Designing a nanobody against a ribbon-helix-helix protein

The target is a ribbon-helix-helix protein CopG domain-containing protein from Euryarchaeota.

Target sequence: MRHRIHANYIGDQMKAETITARVPEDLLREIEEIGEVEEIDRTEVVKRLLSSAAKHWKVERALQLLRDGKVTLRRAARIAEVTYVEMLDLSSQMDIAIKMEPEDVIKDLEG

Starting nanobody, numbered sequentially along the chain: QVQLVESGGGLVQPGGSLRLSCAASGIISNKYIAGWYRQAPGKQRELVARSTSGGNTNYADSVKGRFTISRDNDKSTVYLQMNSLKPEDTAVYYCNILSVDRRRFVLIHSWGQGTQVTVSS

Structure prediction before any mutation:
């Protein structure tokens, strides 16, 4: 029992890497202001900004694949890491024509 | 959207006191930086007093010891107590709220329309 629980939590340490970039003074000032407002340090602000930007990029890529007819709506939702309903809303806001054939619908339902 | 309404300005003799209030609406959390700025005719707007989310305060050198910023989170209201007023304190005073839109994680600067303070004999 205890060993099984420890096996699940022994991987508690996440592998992380450091990145380094030079940023304009105006951006650094903005990062520091966000940190002051939210009471979080500069590193945490950067992490949250990067996460937000990465999410946006995934959504844009999924929308492009949908526009190009390369993925189904369900697959686009998985790429964007959003729900099916959210992806449907995003695609309709962008007036994306979704290519669907009967076989594609059956495959999406089977999962 | 955050909306700010200042009040409490007016005409006062040198040595007098005024208390400015800034009523804020649309604030979702108490994590924001509150500030009072002032602008005299022909001058740039300058910081007068600032209160961080953590309760730290900062004052312009010209008002230290005379002005006190405070806030009441329950009323979403920010105050500037102004004592020992001088003619050079004459200006339009503006309330400022600096907050973060947590969905987009961006700064939002909110400003009031200002309240006039005139110190004159």
């Amino acid at each position: 029992m205890r060993h099984r629980i420890h096996a699940n939590y022994i991987g508690d340490q996440m592998k992380a890497e450091t990145i380094t970039a030079r940023v304009p003074e105006d951006l650094l000032r903005e990062i520091e202001e966000i940190g002051e407002v939210e009471e979080i340090d500069r590193t945490e602000v950067v992490k949250r900004l990067l996460s937000s930007a990465a999410k946006h990029w995934k959504v844009e890529r999924a929308l492009q694949l949908l526009r190009d007819g390369k993925v189904t709506l369900r697959r686009a939702a998985r790429i964007a890491e959003v729900t099916y309903v959210e992806m449907l809303d995003l695609s309709s806001q962008m007036d994306i024509a979704i290519k669907m054939e009967p076989e594609d619908v059956i495959k999406d339902l089977e999962g | 959207q955050v909306q700010l309404v200042e009040s409490g300005g007016g005409l006062v003799q040198p040595g007098g006191s005024l208390r400015l209030s800034c009523a804020a609406s649309g604030i979702i959390s108490n994590k924001y930086i509150a500030g009072w700025y002032r602008q005299a005719p022909g001058k740039q707007r300058e910081l007068v007093a600032r209160s961080t989310s953590g309760g730290n305060t900062n004052y312009a050198d010209s008002v230290k010891g005379r002005f006190t910023i405070s806030r009441d989170n329950d009323k979403s209201t920010v105050y500037l107590q102004m004592n020992s007023l001088k003619p050079e304190d004459t200006a339009v005073y503006y309330c400022n709220i600096l907050s973060v839109d947590r969905r987009r994680f961006v700064l939002i600067h909110s400003w009031g329309q200002g309240t006039q303070v005139t110190v004159s004999s």

Every structure and outcome here is computed, so each effect on binding is a plausible estimate that has not been measured.

What happens in the first round, when the binder takes lysine in place of both Arg50 and Leu98?

Prediction: The variant is about level by the score, and the starting design remains the incumbent. Lys50 in CDR2 keeps the arginine's salt bridge to target Glu36. In CDR3, Lys98 trades leucine's packing against target Glu33 and Val37 for a salt bridge to Glu33, perhaps an even exchange.

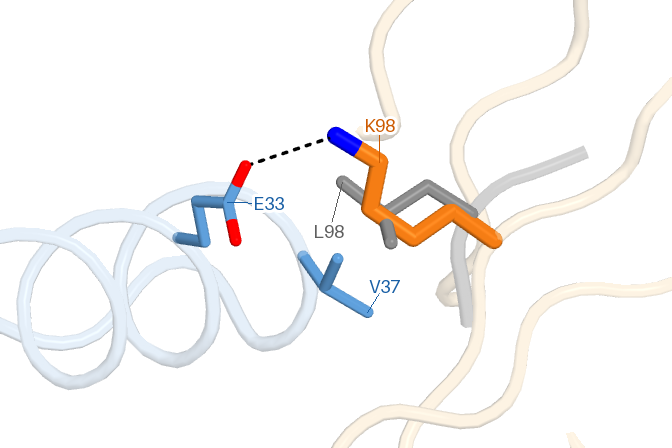
Lysine in place of Leu98 near target Glu33 and Val37, with the old side chain gray, the new one orange and target residues blue. These views use one predicted model apiece and draw its polar contacts as dashes; the discussion ignores those that don't recur across predictions.

How does the binder fare with methionine in place of Ser99 and alanine in place of Leu107?

Prediction: By the score little changes, and neither mutation is kept. Position 99 only grazes target Val37 either way. Ala107 gives up packing against target Glu30, Glu33 and Ile34 but makes a backbone hydrogen bond to Glu30. Elsewhere, binder His109 gains a hydrogen bond to target Glu33, while binder Lys31 loses its salt bridge to target Glu39.

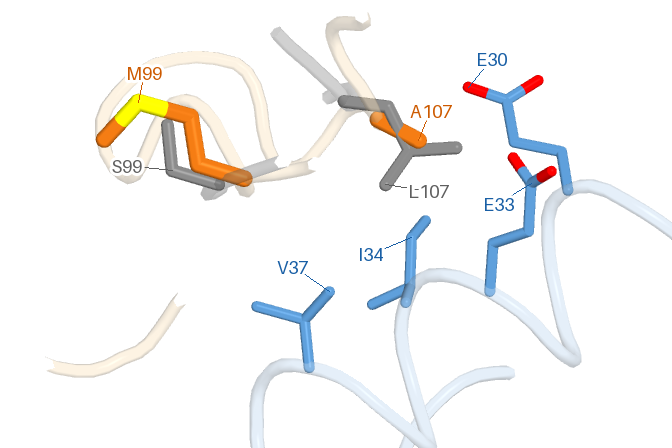
Alanine in place of Leu107 and methionine in place of Ser99, with target Glu30, Glu33, Ile34 and Val37.

What about glutamine in place of Arg50 and phenylalanine in place of Leu107?

Prediction: This pair is far inferior by the score. The incumbent has a salt bridge from Arg50 to target Glu36 and packs Leu107 against the same helix. The variant cannot be placed reliably, so there are no new contacts to show which mutation is responsible.

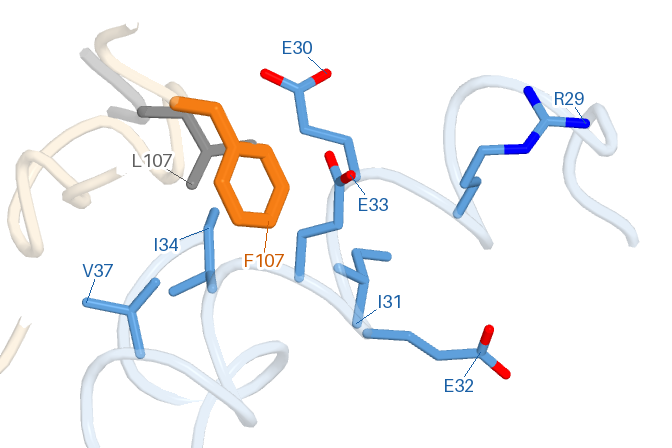
Phenylalanine in place of Leu107, laid onto the earlier design's pose near target Glu30, Glu33 and Ile34.

Suppose the binder has threonine in place of Ser53 and tryptophan in place of Phe105. What follows?

Prediction: The variant is superior by the score and becomes the incumbent. Like serine, Thr53 hydrogen-bonds to the backbone of target Val37 and rests against Glu39. Trp105 keeps the old ring's contacts with target Ile34, Arg48 and Leu49, leaves Val45, and reaches Glu38 and Ile40. Binder Arg103 gains a backbone hydrogen bond to target Ser52, while binder Gly54 loses one to target Glu39. The larger ring may fill this partly hydrophobic patch better, though neither mutation is tested alone.

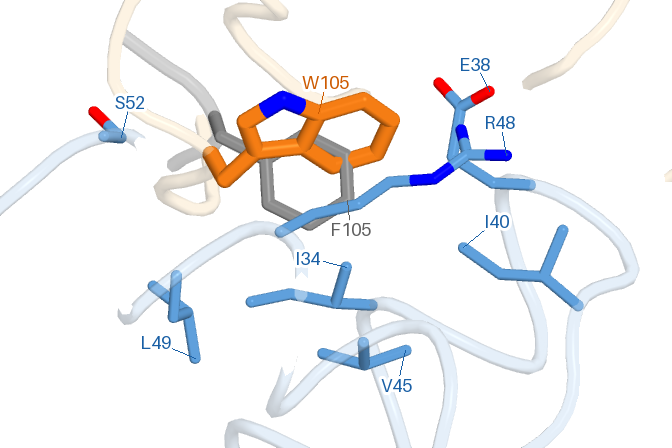
Tryptophan in place of Phe105 among target Ile34, Glu38, Ile40, Val45, Arg48, Leu49 and Ser52.

What comes of lysine in place of Tyr32 and glutamate in place of Thr52?

Prediction: By the score, the result is far inferior to the incumbent. The old residues only brush target Val37 and Glu36, respectively, and the variant has no dependable binding geometry. Repulsion between the new glutamate and target Glu36 is one possible cause.

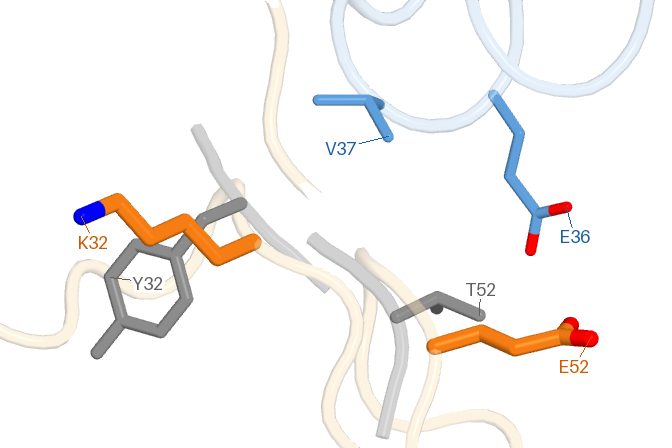
Glutamate in place of Thr52 and lysine in place of Tyr32, with target Glu36 and Val37.

Where does a round with glycine in place of Ile33 and phenylalanine in place of Ser99 lead?

Prediction: It yields a design that is inferior by the score. Ile33 in CDR1 lies against target Glu36 and Val37, whereas glycine scarcely reaches Val37, and Phe99 adds no real packing. Binder Gly54 regains its bond to target Glu39, but binder Thr53 loses its contacts and binder Val100 comes off target Val37. Removing the isoleucine may loosen this whole patch.

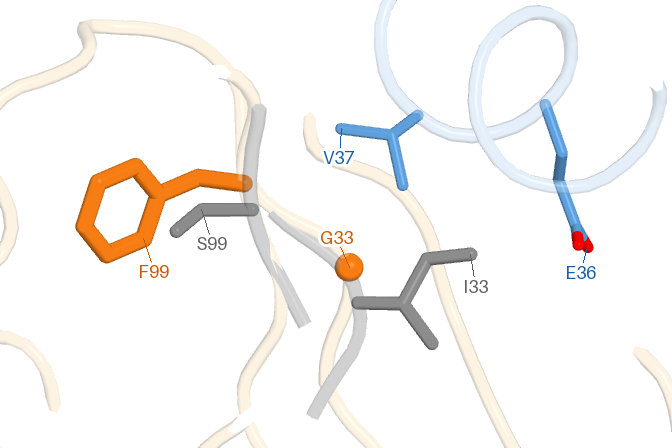
Glycine in place of Ile33 and phenylalanine in place of Ser99, with target Glu36 and Val37.

What should we expect from leucine in place of Tyr32 and tyrosine in place of Leu98?

Prediction: The combination is inferior by the score. Position 32 stays at the fringe of target Val37. The incumbent's Leu98 packs against that valine, but Tyr98 only skims it and target Glu33, suggesting that a ring fits poorly here.

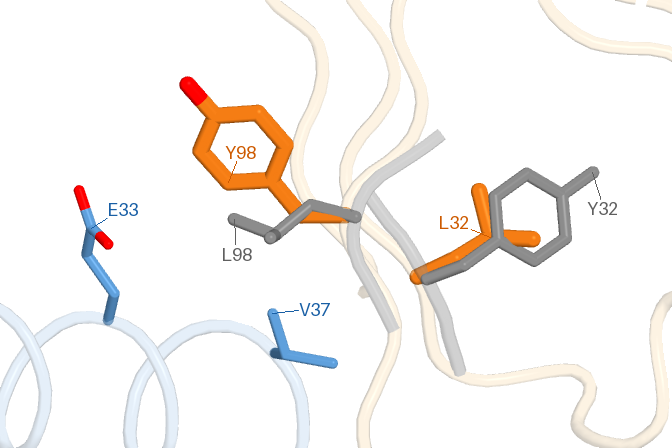
Tyrosine in place of Leu98 and leucine in place of Tyr32, with target Glu33 and Val37.

And with isoleucine in place of Tyr32 and asparagine in place of Leu98?

Prediction: The score is about unchanged, so the incumbent stays. Ile32 remains peripheral, and Asn98 touches target Glu33 and Val37 as lightly as tyrosine does. Lost packing alone therefore seems not to explain the previous round, and side-chain size may matter more.

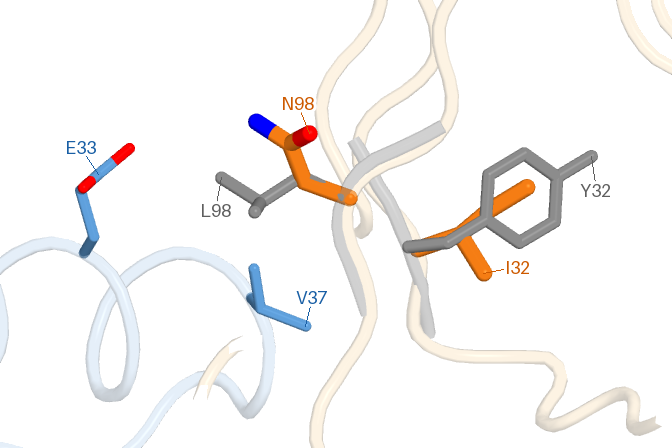
Asparagine in place of Leu98 and isoleucine in place of Tyr32, with target Glu33 and Val37.

How do phenylalanine in place of Tyr32 and tyrosine in place of Leu107 compare with the incumbent?

Prediction: Together they are far inferior by the score. Phe32 still just grazes target Val37. Tyr107 keeps the packing against target Glu30 and Ile34 and exchanges that against Glu33 for a hydrogen bond. These contacts do not explain so large a drop.

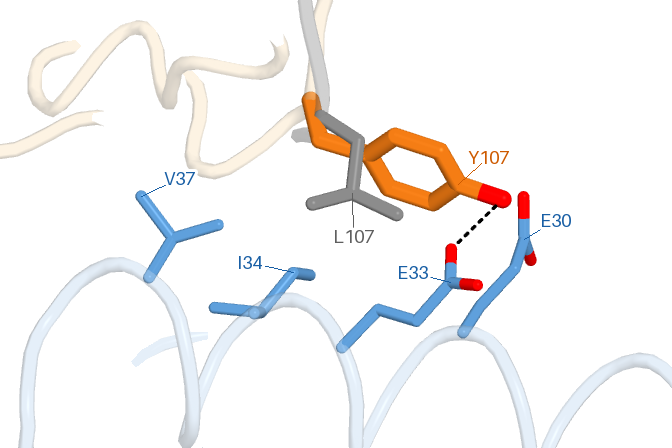
Tyrosine in place of Leu107, with target Glu30, Glu33, Ile34 and Val37.

What is the effect of serine in place of Val100 and lysine in place of Leu107?

Prediction: The score marks this variant as far inferior. Val100 sits against target Ile34, Val37 and Glu38, while serine keeps only Glu38, adding a hydrogen bond. Lys107 stays against target Glu30 and forms a salt bridge with Glu33 but leaves Ile34. Binder Trp105 also loses target Ile34 and Ile40. The new polar bonds probably cannot repay the lost hydrophobic packing.

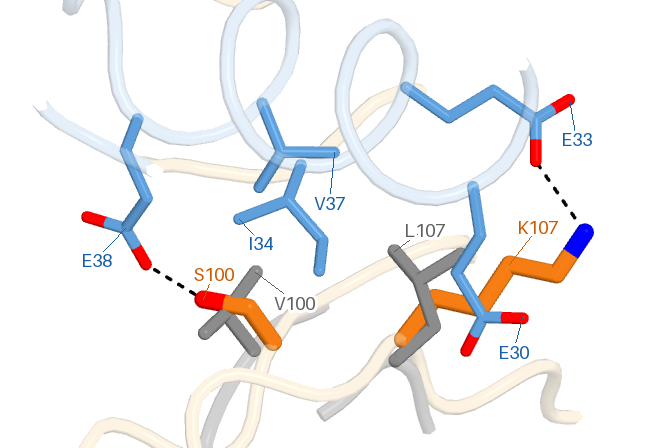
Lysine in place of Leu107 and serine in place of Val100, with target Glu30, Glu33, Ile34, Val37 and Glu38.

What if the binder carries histidine in place of Ile33 and tyrosine in place of Arg50?

Prediction: It roughly ties by the score and is not adopted. His33 keeps the packing against target Val37 but not Glu36, and Tyr50 makes no lasting contact. The salt bridge to target Glu36 appears dispensable, at least in this combination.

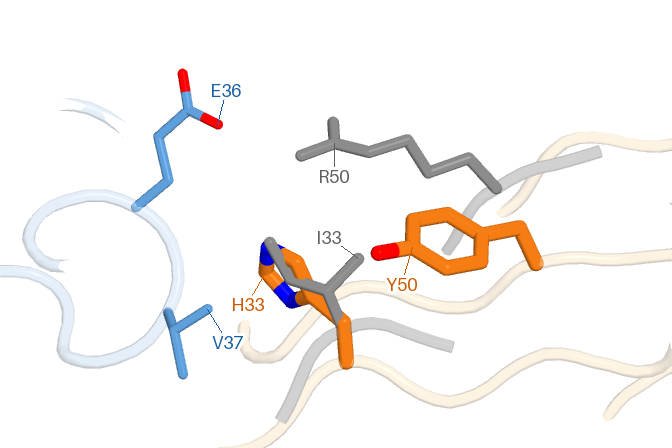
Histidine in place of Ile33 and tyrosine in place of Arg50, with target Glu36 and Val37.

How does a round with isoleucine in place of Arg50 and arginine in place of Ser99 turn out?

Prediction: The design is far inferior by the score, and its position on the target is uncertain. Isoleucine cannot reproduce the salt bridge to target Glu36, and arginine puts a long, charged chain where serine hardly meets target Val37. Either could contribute.

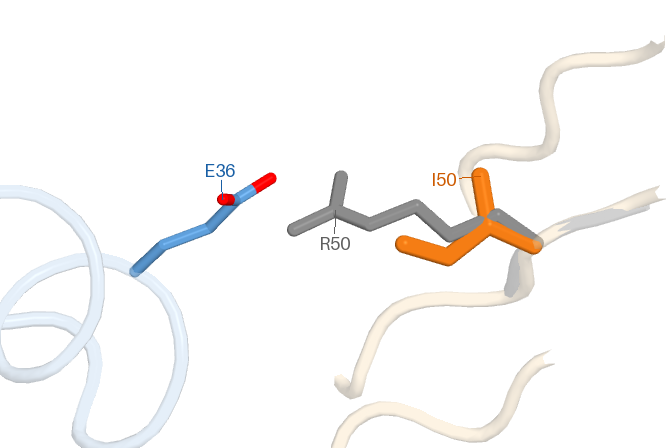
Isoleucine in place of Arg50, laid onto the earlier design's pose near target Glu36.

What about lysine in place of Arg50 with phenylalanine in place of Leu98?

Prediction: By the score, this one is inferior. Lys50 preserves the salt bridge to target Glu36, and binder Gly54 recovers its backbone hydrogen bond to target Glu39. Phe98, however, only skims target Val37, where leucine packs. As with tyrosine, the ring at 98 is the likelier liability.

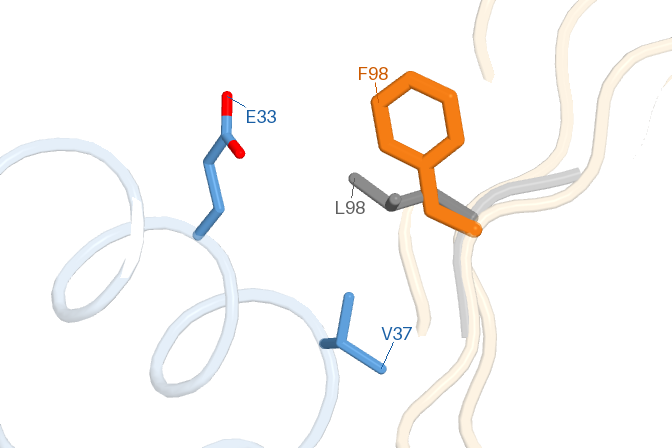
Phenylalanine in place of Leu98, with target Glu33 and Val37.

What happens when tyrosine in place of Arg50 comes with asparagine in place of Ser99?

Prediction: The pairing proves far inferior by the score, with no trustworthy placement on the target. Tyrosine cannot form the salt bridge to target Glu36, yet it is tolerated alongside binder His33. That suggests either that Asn99 is costly, despite serine's marginal contact, or that the histidine compensates.

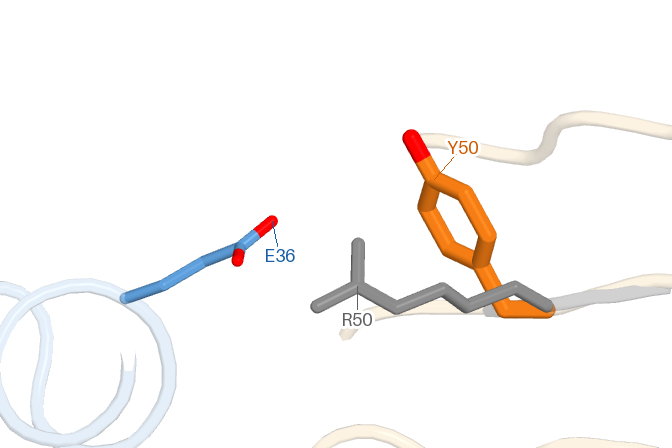
Tyrosine in place of Arg50, laid onto the earlier design's pose near target Glu36.

Where do glutamine in place of Leu98 and aspartate in place of Arg103 leave the binder?

Prediction: It is superior by the score, and both mutations pass into the new incumbent. Gln98 packs against target Val37 as leucine does. Asp103 retains the backbone hydrogen bond to target Ser52 and adds a hydrogen bond to target His56. That added bond is a plausible source of the gain, although the two mutations are not separated.

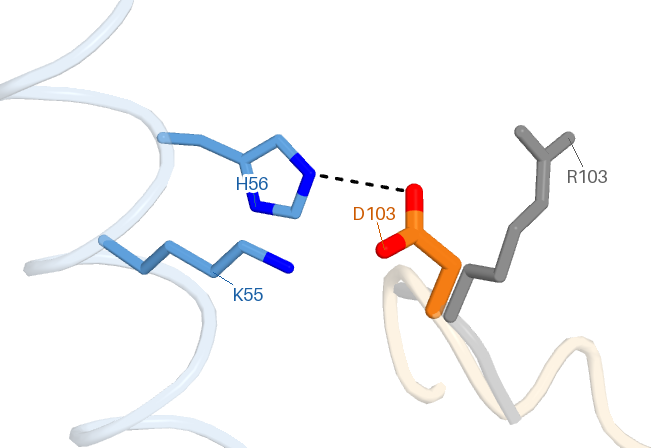
Aspartate in place of Arg103, with target Lys55 and His56.

What follows from isoleucine in place of both Tyr32 and Arg102?

Prediction: Against the new incumbent, the variant is far inferior by the score. Arg102 forms a salt bridge with target Glu38, which Ile102 scarcely reaches. Binder Thr53 also loses target Val37 and Glu39, though binder Lys31 gains a hydrogen bond to the backbone of target Glu38. Since Ile32 stays peripheral and is tolerated in an earlier round, losing the arginine is the probable cause.

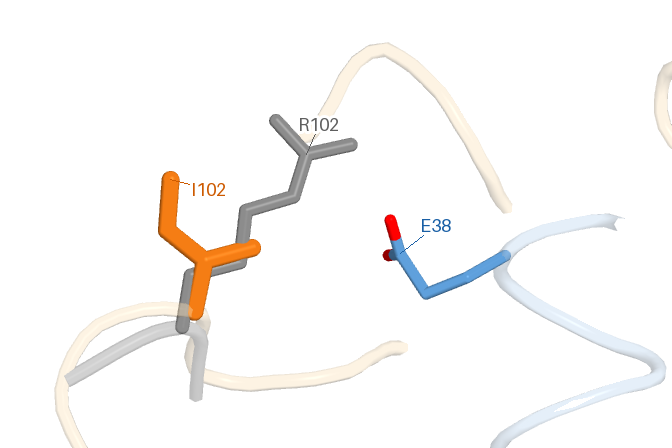
Isoleucine in place of Arg102, with target Glu38.

How does the binder do with asparagine in place of Ile33 and arginine in place of Thr52?

Prediction: It comes out about even by the score, and the incumbent stands. Asn33 replaces packing against target Glu36 and Val37 with a hydrogen bond to Glu36. Arg52, unlike the marginal threonine, forms a salt bridge to that glutamate, but binder Arg50 loses its own, so the bridge seems merely to change hands.

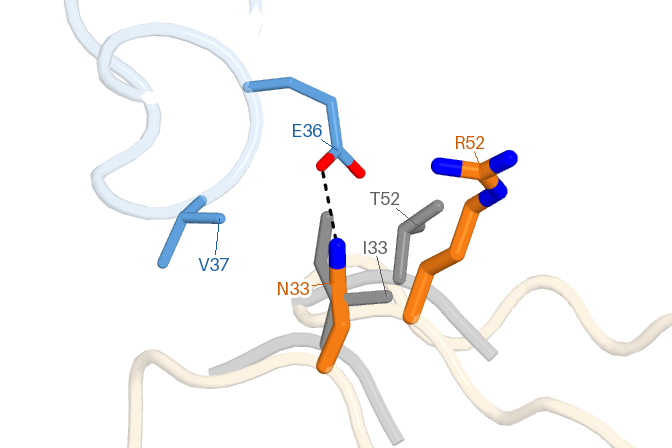
Asparagine in place of Ile33 and arginine in place of Thr52, with target Glu36 and Val37.

The best design overall carries Thr53, Gln98, Asp103 and Trp105. It is far superior to the start by the score, and its interface is predicted with moderate confidence.

Final sequence: QVQLVESGGGLVQPGGSLRLSCAASGIISNKYIAGWYRQAPGKQRELVARSTTGGNTNYADSVKGRFTISRDNDKSTVYLQMNSLKPEDTAVYYCNIQSVDRDRWVLIHSWGQGTQVTVSS

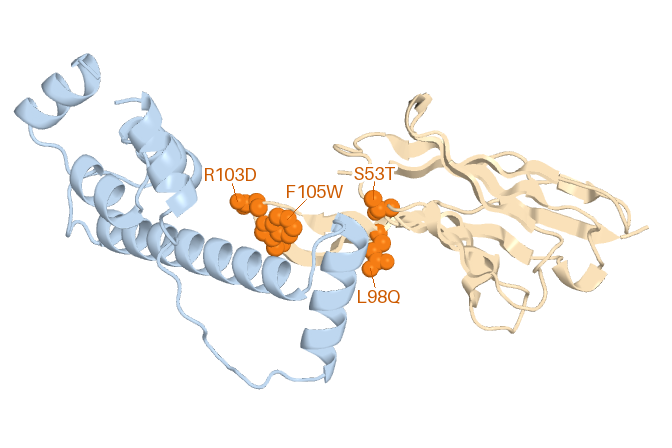
The final complex, with the target pale blue, the binder pale orange and the side chains that differ from the start as orange spheres.

What, then, does this target want from a binder? The predictions favor a hydrophobic CDR3 cluster around target Ile34, made of a large aromatic at 105, valine at 100 and leucine at 107, where alanine is also tolerated in one pairing. Around it, they favor positive charges facing the target's glutamates: binder Arg102 with Glu38 and, less strictly, Lys31 with Glu39 and arginine or lysine at 50 with Glu36. Binder Ile33 and Gln98 cover target Val37, though both positions accept some polar alternatives. A small hydroxyl side chain at 53 bonds to that valine's backbone, and binder Asp103 reaches target Ser52 and His56.

The predictions disfavor aromatic rings at binder positions 98 and 107, serine at 100 together with lysine at 107, and loss of the charge at 102. Glycine at 33, an acid at 52, and replacing Arg50 and Ser99 together also look risky. Because every round pairs two mutations, each preference for a single position remains an inference.